The target is a UPF0033 domain-containing protein from Sulfolobales.

Target sequence: MQVLDLTTEECPIPFMKSFATLIKMKNGEQLEVITSDPKCYDMLLEGAKTLQQKVLDSYKKEGKYYVIFERVENRAEKIESTC

Starting binder: SEEEEEEEELEILRLKITELPGGRYILTIQVGNRVYTYEGRAKSAEEAIEFVKRAVRELNFKARIYDDYIDIEAKNADELAALFRAMIAFAASQ

This is the structural model for those sequences.
């Protein structure tokens, strides 16, 4: 499991870095993200829904917010063609 | 119908933002012959472009930045296109 401590970053940086890291990971690998801003925490949860990644756990501990993602390799529809 | 180049490791993802009236915009993302289009809202096209530039810098992508569009080299271009589309849509809805 890879860990990103982004507690010093302002929104939307935790969102950007988390999902850019996650999409580079292999299917089934896990990523723990830590943020100190509740808005960033909400963005992470919403981003997982938008990007169809799995959230294994999410919680608050000692003033920090934790989200555990699991990389899901989606074969998103491509506009690619037809031949 | 062989339109792709023989560079199989990297693709160029082109992001272009076109401003619409009322603080709306069209995001066009092109990867080879594939085109993704998204309409969203931002206070201005300039703010949307600056958001993308910041994302490119923070994520350490190889990119060329032009006045109206940004070219990004990526190995997973389709997923990267989805990521930029989601980031811009979410930021614009804030």
């Amino acid at each position: 499991m890879q860990v990103l401590d982004l507690t010093t970053e302002e929104c939307p940086i935790p969102f950007m870095k988390s999902f850019a890291t996650l999409i580079k990971m292999k299917n089934g690998e896990q990523l723990e993200v830590i943020t100190s801003d509740p808005k960033c925490y909400d963005m992470l949860l919403e981003g997982a829904k938008t990007l169809q990644q799995k959230v294994l756990d999410s919680y608050k501990k000692e003033g920090k917010y934790y989200v555990i993602f699991e990389r899901v390799e989606n074969r998103a529809e491509k506009i690619e063609s037809t031949c | 119908s062989e339109e792709e180049e023989e560079e199989e490791e990297l693709e160029i993802l082109r992001l272009k933002i076109t401003e619409l009236p009322g603080g709306r915009y069209i995001l066009t993302i092109q990867v080879g012959n594939r085109v993704y289009t998204y309409e969203g809202r931002a206070k201005s096209a300039e703010e949307a472009i600056e958001f993308v530039k910041r994302a490119v810098r923070e994520l350490n992508f190889k990119a060329r930045i032009y006045d109206d569009y940004i070219d990004i080299e990526a190995k997973n271009a389709d997923e990267l296109a989805a990521l930029f589309r989601a980031m811009i849509a979410f930021a614009a809805s804030q």

All structures and binding changes described here are computational predictions, not experimental observations.

## Candidate 1: N76G/M87T/F90M

The starting binder is the initial template, the best design so far. In its second helix, M87 lies against target F15 and M16, and F90 against target M43 and E46; loop residue N76 grazes target I23. Think of N76G/M87T/F90M as neutral for predicted binding, leaving the template unchanged.

T87 and M90 keep those partners, and M90 adds target F15. The binder repositions, however, and its F51 and F61 lose target M16 and K24 respectively, which may cancel any gain.

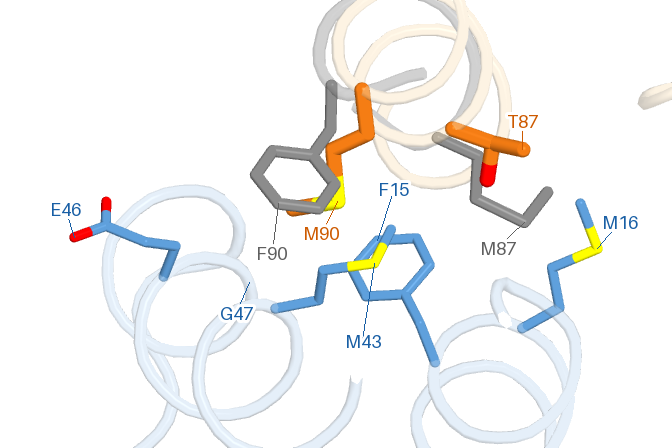
F90M and M87T near target F15, M16, M43 and E46, with old side chains gray, new ones orange and target residues blue. Each close-up shows one of several predicted models, with close polar atoms joined by dashes; the description keeps to bonds found in a majority of the models.

## Candidate 2: R34M/E58K/L59F/L80F

In the binder's first helix, E58 forms a salt bridge with target K17, and L59 touches target M16, K17 and A20. L80 skims target I23, while R34 has no stable partner. Predicted engagement of the target wanes with R34M/E58K/L59F/L80F, so the template stays.

No reliable binding arrangement emerges. A lysine facing target K17 should turn attraction into repulsion, and the phenylalanines may crowd the interface, but these effects cannot be separated.

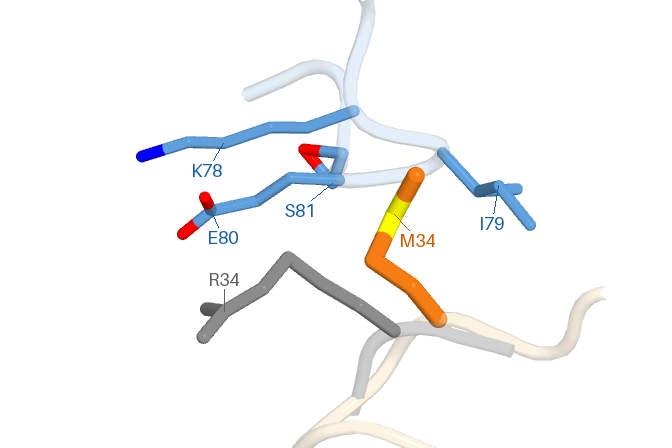
R34M, overlaid on the earlier design's pose, near target K78, I79, E80 and S81.

## Candidate 3: V35A/F51I

Binder F51, in the first helix, rests against target P12 and M16; strand residue V35 has no lasting target contact. V35A/F51I: no change in predicted binding, and the template stands.

I51 only brushes target M16, and binder E58 loses its nonpolar contact with target K17. The aromatic ring at 51 appears dispensable.

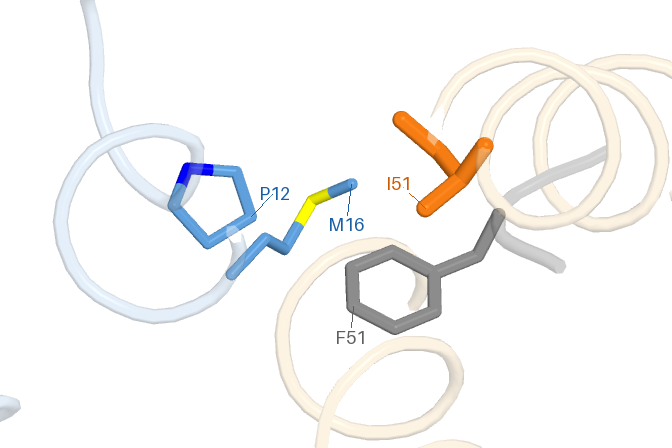
F51I beside target P12 and M16.

## Candidate 4: E4S/A92F

Binder E4 and A92 sit in loops near opposite ends of the chain, and neither touches the target consistently. The binder with E4S/A92F is a stronger predicted hit and becomes the template.

Neither new side chain finds a stable partner, while binder F51 loses target P12 and binder R54 loses target I13. The contacts do not explain the gain.

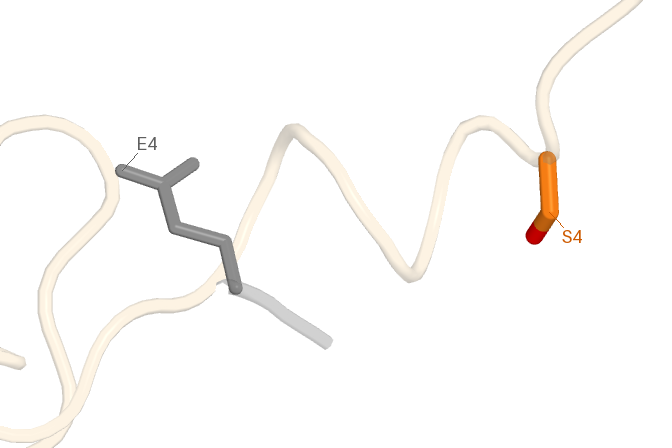
E4S, with the old binder overlaid on the new pose and no target residue close enough to draw.

## Candidate 5: Y38A/M87T

Binder Y38 is a strand residue without a target partner, and M87 lies against target F15 and M16. Think of Y38A/M87T as an upgrade to predicted binding; both mutations carry forward.

T87 keeps both partners and adds target P12. As the binder settles differently, its F51, A55 and E79 pick up target P12, M16 and I23 respectively, and its L83 leaves target L51. A shorter side chain may let the helices seat better, but M87T was also in the neutral candidate 1 and cannot take sole credit.

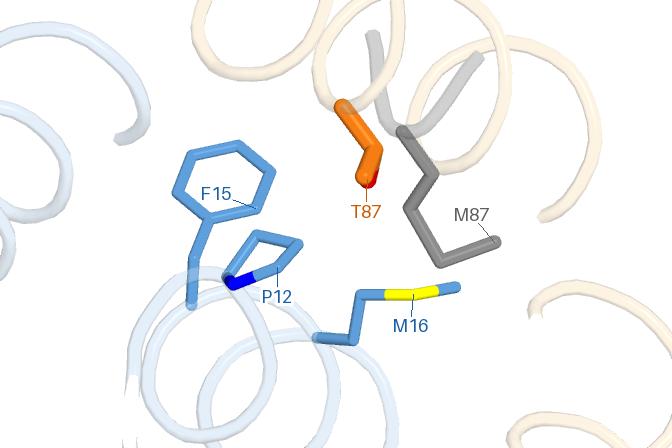
M87T beside target P12, F15 and M16.

## Candidate 6: F84M/A86L/F90R

Along the binder's second helix, F84 touches target M16, A86 touches target F15, and F90 covers target F15, M43, E46 and G47. Modelled engagement weakens with F84M/A86L/F90R, and the template is retained.

L86 reaches target T50 and L51, and R90 forms a salt bridge with target E46. But R90 gives up target F15 and G47, and M84 loses contact. An exposed ion pair may be poor compensation for nonpolar cover on this patch.

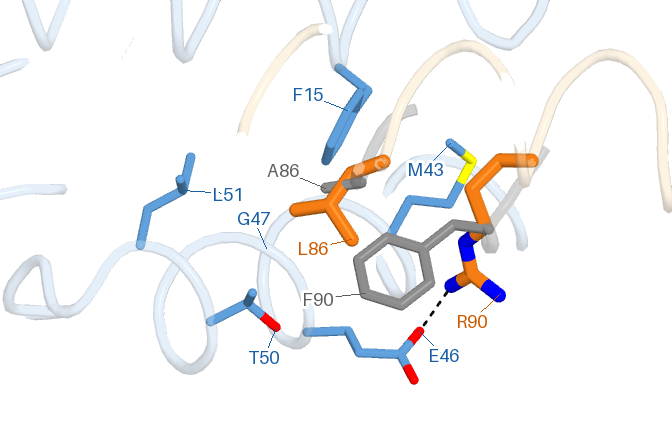
F90R and A86L among target F15, M43, E46, G47, T50 and L51.

## Candidate 7: F61A/E79M

Binder F61, in a loop, lies against target A20 and K24. E79, in the second helix, touches target I23 and forms a salt bridge with target R71. F61A/E79M: a far worse binder by prediction, so neither mutation is kept.

The complex cannot be modelled with confidence. Alanine removes the ring and methionine removes the charge that complements target R71; either loss could be responsible.

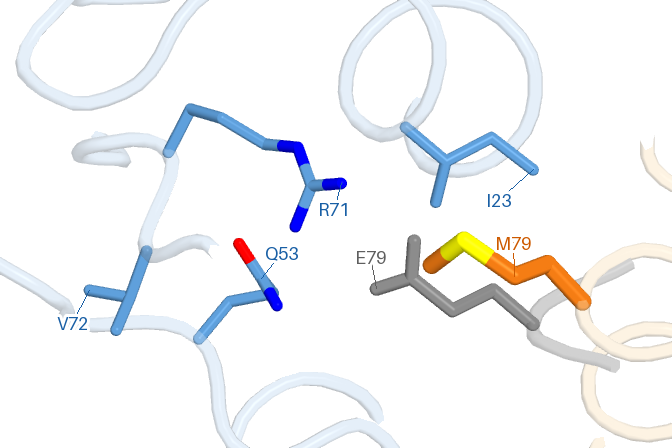
E79M near target I23, Q53, R71 and V72.

## Candidate 8: R54V/E58Y/L59Q/A86V

Binder R54 grazes target E9, and E58 sits near that same acid while pairing with target K17. L59 touches target M16, K17 and A20, with a backbone hydrogen bond to target K24; A86 meets target F15. The binder with R54V/E58Y/L59Q/A86V is a weaker predicted hit than the template and is dropped.

In a shifted complex, V54 reaches target I13 and M16, and V86 adds target T50 and L51. Y58 touches target K17 without a salt bridge, while Q59 leaves target M16 and hydrogen-bonds to target T21. Losing the ion pair and the hydrophobic side chain at 59 plausibly outweighs the additions.

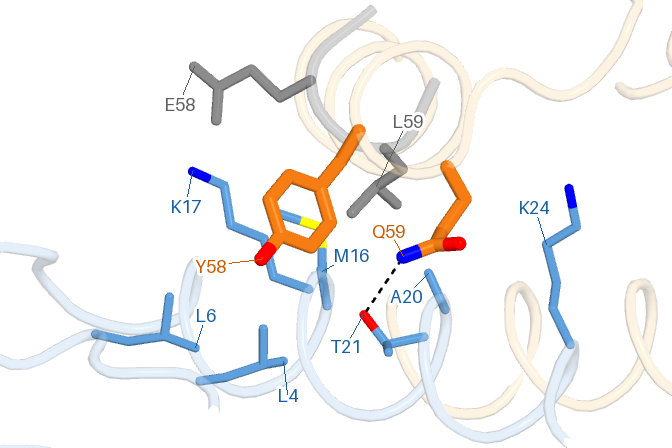
L59Q and E58Y near target M16, K17, A20, T21 and K24.

## Candidate 9: F51I/L83I/A86V/F92V

Binder F51 touches target P12 and M16, L83 sits against target F15, F19 and A20, and A86 meets target F15. F92 now reaches target P12. Think of F51I/L83I/A86V/F92V as neutral for computed binding; the template holds.

I83 gains target M16, I23 and L51 but loses A20, and V86 adds target T50. I51 keeps only target P12, V92 disengages, and binder L59 loses its backbone bond to target K24. These nonpolar swaps seem to redistribute contact without improving the fit.

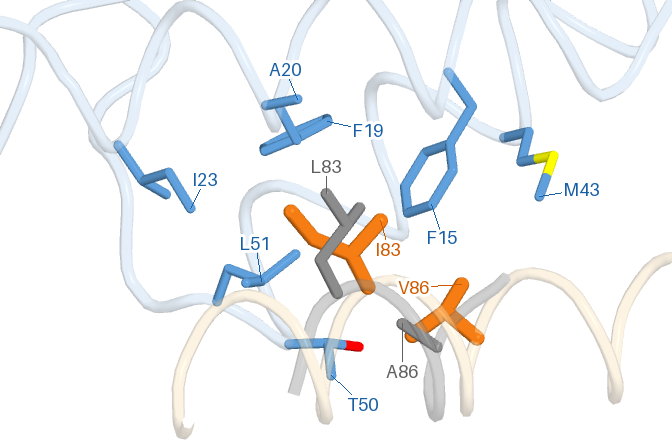
L83I and A86V near target F15, F19, A20, I23, T50 and L51.

## Candidate 10: F51Y/E79G

Binder F51 lies against target P12 and M16, while E79 touches target I23 and pairs with target R71. Predicted engagement falls sharply with F51Y/E79G, and the template stays.

No dependable complex is found. Glycine removes the salt bridge and may loosen the helix, echoing the loss of this acid in candidate 7. The tyrosine hydroxyl could also suit its nonpolar surroundings poorly.

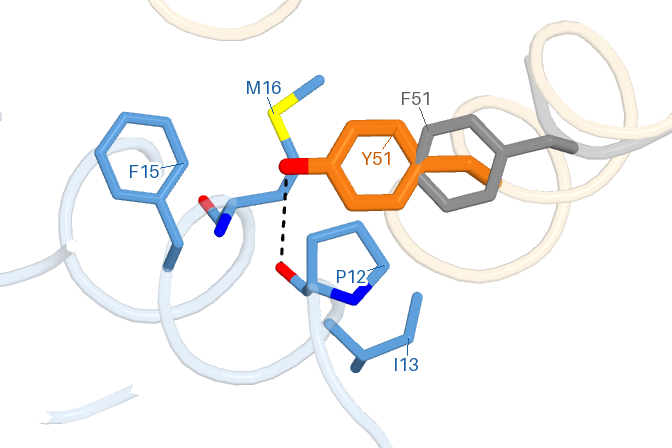
F51Y beside target P12, I13, F15 and M16.

## Candidate 11: E79Q/T87V

Both mutations roughly preserve shape: binder E79 is the partner of target R71, and T87 nestles against target P12, F15 and M16. E79Q/T87V: a much worse predicted binder, which is set aside.

The binder's placement is again uncertain. Glutamine resembles glutamate but lacks its charge. Methionine, glycine and glutamine at 79 all accompany large losses, which suggests the salt bridge matters, although each comes with a second mutation.

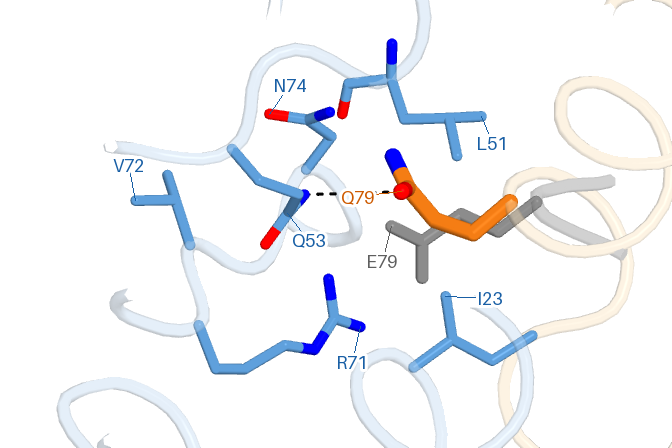
E79Q near target I23, L51, Q53 and R71.

## Candidate 12: A55P/L80K/L83Q

Binder A55 touches target M16, L80 touches target I23, and L83 meets target F15, F19 and A20. The binder with A55P/L80K/L83Q is predicted to be a far weaker hit than the template and goes no further.

The model finds no convincing way to dock it. Proline may disrupt the first helix, while lysine and glutamine bring charge and polarity to a hydrophobic surface. Any of these could contribute.

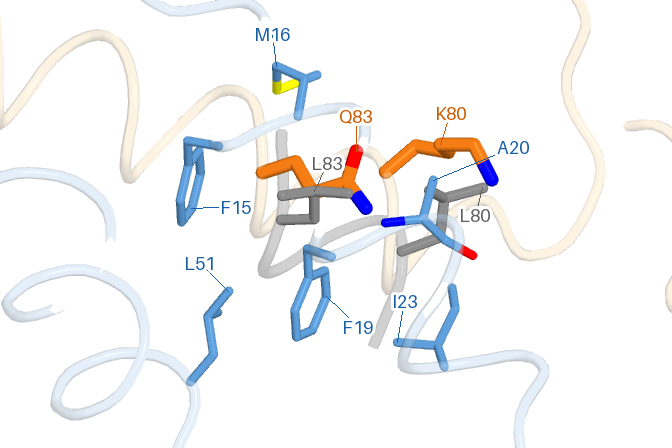
L83Q and L80K near target F15, M16, F19, A20 and I23.

## Candidate 13: L83F/F92M

Binder L83 fits against target F15, F19 and A20, and F92 rests against target P12. Think of L83F/F92M as a downgrade to predicted binding; the template is unchanged.

F83 trades target F15 for M16 and I23, and M92 loses contact. The binder moves: its E79 gains a hydrogen bond to target Q53, but its A55 and F84 leave target M16 and its E58 no longer pairs with target K17. The ring at 83 may be too bulky for both helices to stay seated.

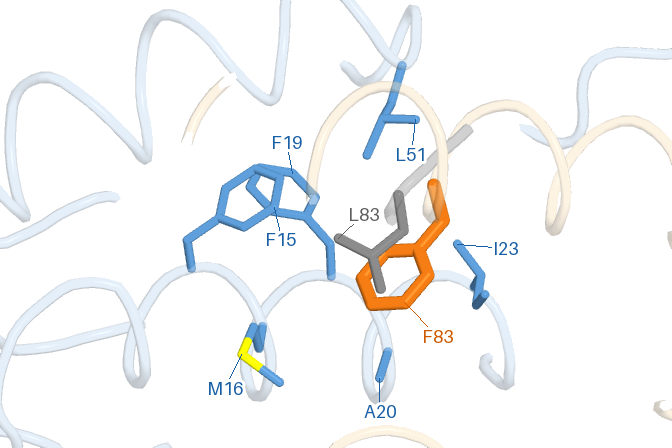
L83F among target F15, M16, F19, A20 and I23.

## Candidate 14: E39R/L59M/N60E/A82N

Binder L59 touches target M16, K17 and A20 and bonds through the backbone to target K24. N60 brushes target K24, A82 brushes target L51, and E39 has no partner. Predicted engagement intensifies with E39R/L59M/N60E/A82N, making this the new template.

M59 keeps all but target K17, and E60 adds a backbone hydrogen bond to target K24. N82 skims target L51 and I79, while R39 remains unengaged. The binder shifts, gaining contact with target I13 and I23 and giving up some at target P12 and M16. A flexible hydrophobe at 59 and the extra bond may help, though neither is tested alone.

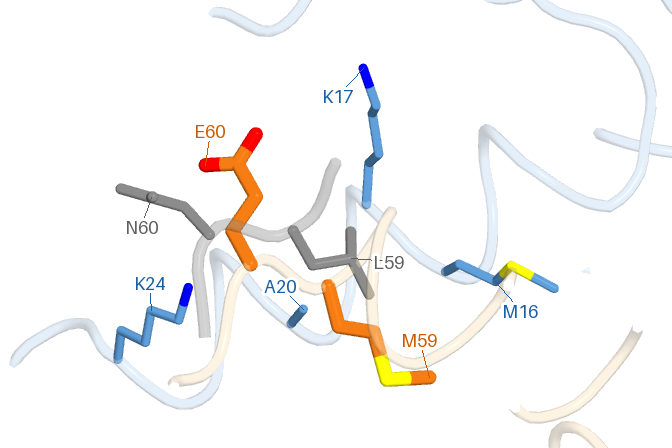
L59M and N60E beside target M16, K17, A20 and K24.

## Candidate 15: N76L/D78I

Binder N76 hydrogen-bonds to the backbone of target I23, and D78, in the second helix, touches target A76. N76L/D78I: a worse binder in the model, so the template remains.

L76 only grazes target R71, and I78 has no lasting partner. Binder F61 and L80 lose target I23, although binder L83 gains it. Two hydrophobic side chains may suit this polar rim poorly; the lost hydrogen bond need not be the cause.

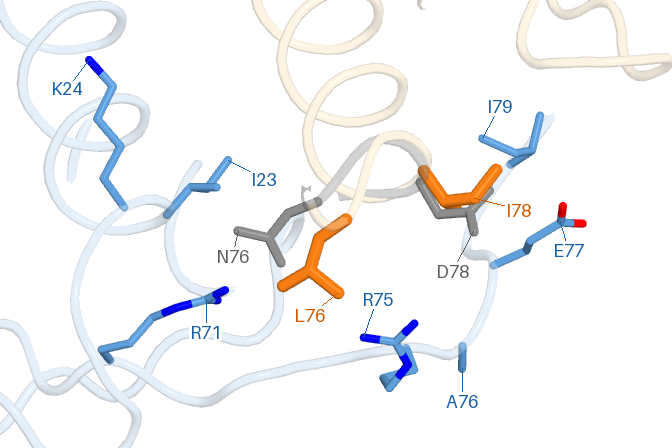
N76L and D78I near target I23, K24, R71 and A76.

## Candidate 16: L80A/R85I

In the binder's second helix, L80 lies against target I23, and R85 has no consistent partner. The binder with L80A/R85I is a stronger predicted hit and takes over as the template.

A80 merely skims target I23, but I85 meets target I79, whose backbone now hydrogen-bonds to binder N82. Binder F61 loses target I23, and binder L83 loses target F15. The gain plausibly comes from securing the target's C-terminal loop, though extra room at binder position 80 may also help.

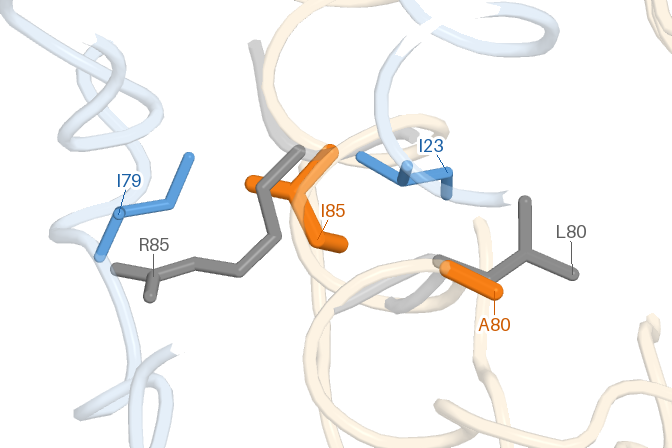
R85I and L80A with target I23 and I79.

## Candidate 17: N76Q/I88M/F90M

Binder N76 bonds to the backbone of target I23, F90 covers target F15, M43, E46 and G47, and I88 has no target partner. Think of N76Q/I88M/F90M as an upgrade to computed binding; all three mutations join the template.

Q76 loses the hydrogen bond and lightly touches target I23, R71 and E73. M90 retains only target F15 and M43, and M88 stays unengaged. These contacts do not account for the gain, but methionine appears adequate at 90, as in candidate 1.

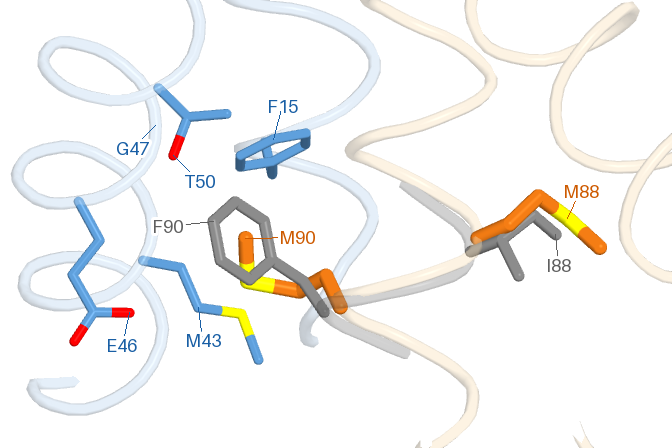
F90M and I88M near target F15, M43, E46, G47 and T50.

## Candidate 18: T37N/L83Y

Binder T37, in a strand, brushes target S81, and L83 sits against target F19 and A20. Engagement by the T37N/L83Y variant is predicted to wane, and the template is kept.

N37 loses contact, while Y83 keeps both partners and hydrogen-bonds to the backbone of target M16. Binder E60 gains a salt bridge with target K24, but binder E58 loses its own with target K17, which now has the like charge of binder R54 nearby. Binder M59 leaves target M16. As in candidate 13, a ring at 83 seems to disturb the first helix.

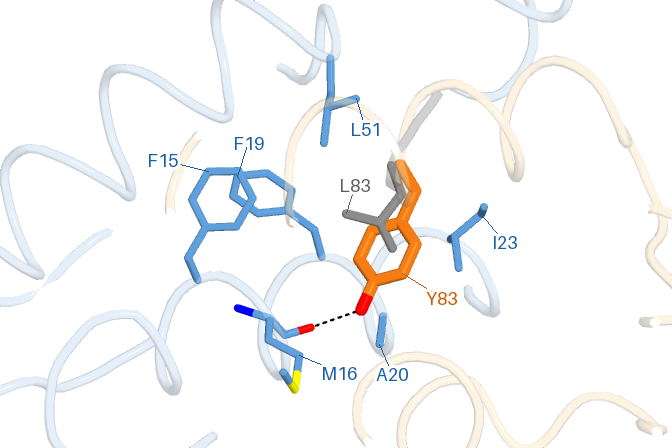
L83Y among target F15, M16, F19, A20 and I23.

## Candidate 19: E3P/E8G/Q76A

Binder E3 and E8 are loop residues with no stable target contact, and Q76 grazes target I23, R71 and E73. E3P/E8G/Q76A: essentially no change in predicted binding, so the template stands.

P3 and G8 remain unengaged, and binder A76 still skims target I23 and R71. The glutamine side chain appears to contribute little.

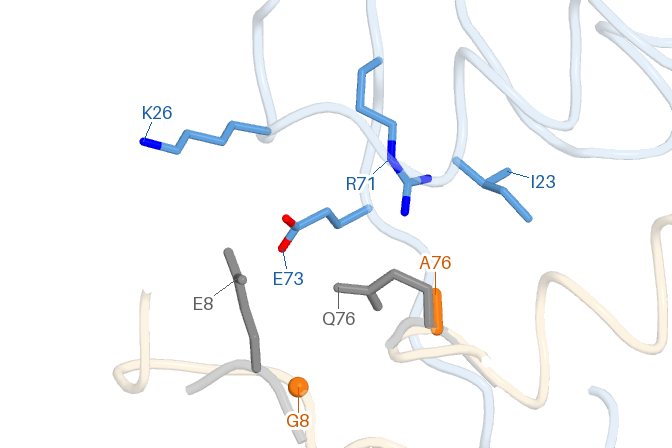
Q76A and E8G, with target I23, K26, R71 and E73.

## The resulting design

The best design is candidate 17, which accumulates E4S/A92F, Y38A/M87T, E39R/L59M/N60E/A82N, L80A/R85I and N76Q/I88M/F90M. Its interface is modelled with confidence, and it is predicted to bind far better than the starting binder.

Final binder: SEESEEEEELEILRLKITELPGGRYILTIQVGNRVYTARGRAKSAEEAIEFVKRAVREMEFKARIYDDYIDIEAKQADEAANLFIATMAMAFSQ

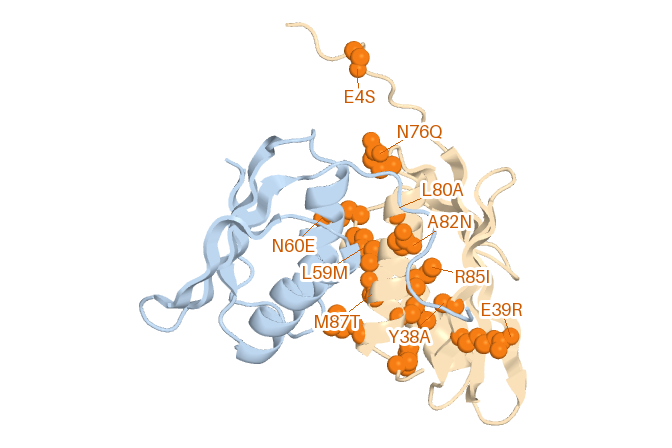
The final complex, with the target pale blue, the binder pale orange and side chains that differ from the start as orange spheres.

## What this target wants

The predictions favor two binder helices covering the hydrophobic face formed by target F15, M16, F19 and A20. Binder F51, A55, M59 and T87 surround target M16, with isoleucine tolerated at 51 and methionine or leucine suiting 59. Binder position 83, against target F19 and A20, favors leucine or isoleucine. Position 90 suits methionine or phenylalanine against target F15 and M43, and alanine suffices at 80 and 86.

Around this core, the predictions favor two acids: binder E79 facing target R71, and binder E58 facing target K17. The best design also holds target K24 through binder F61 and a backbone bond from M59, and target I79 through binder N82 and I85.

The changes to avoid, inferred from combined mutations, are removing either acid, putting an aromatic ring at binder position 83, placing polar or charged side chains at 59, 83 or 90, and introducing proline into the first helix. A new hydrogen bond or salt bridge is not expected to pay off if it displaces the hydrophobic core or an existing ion pair.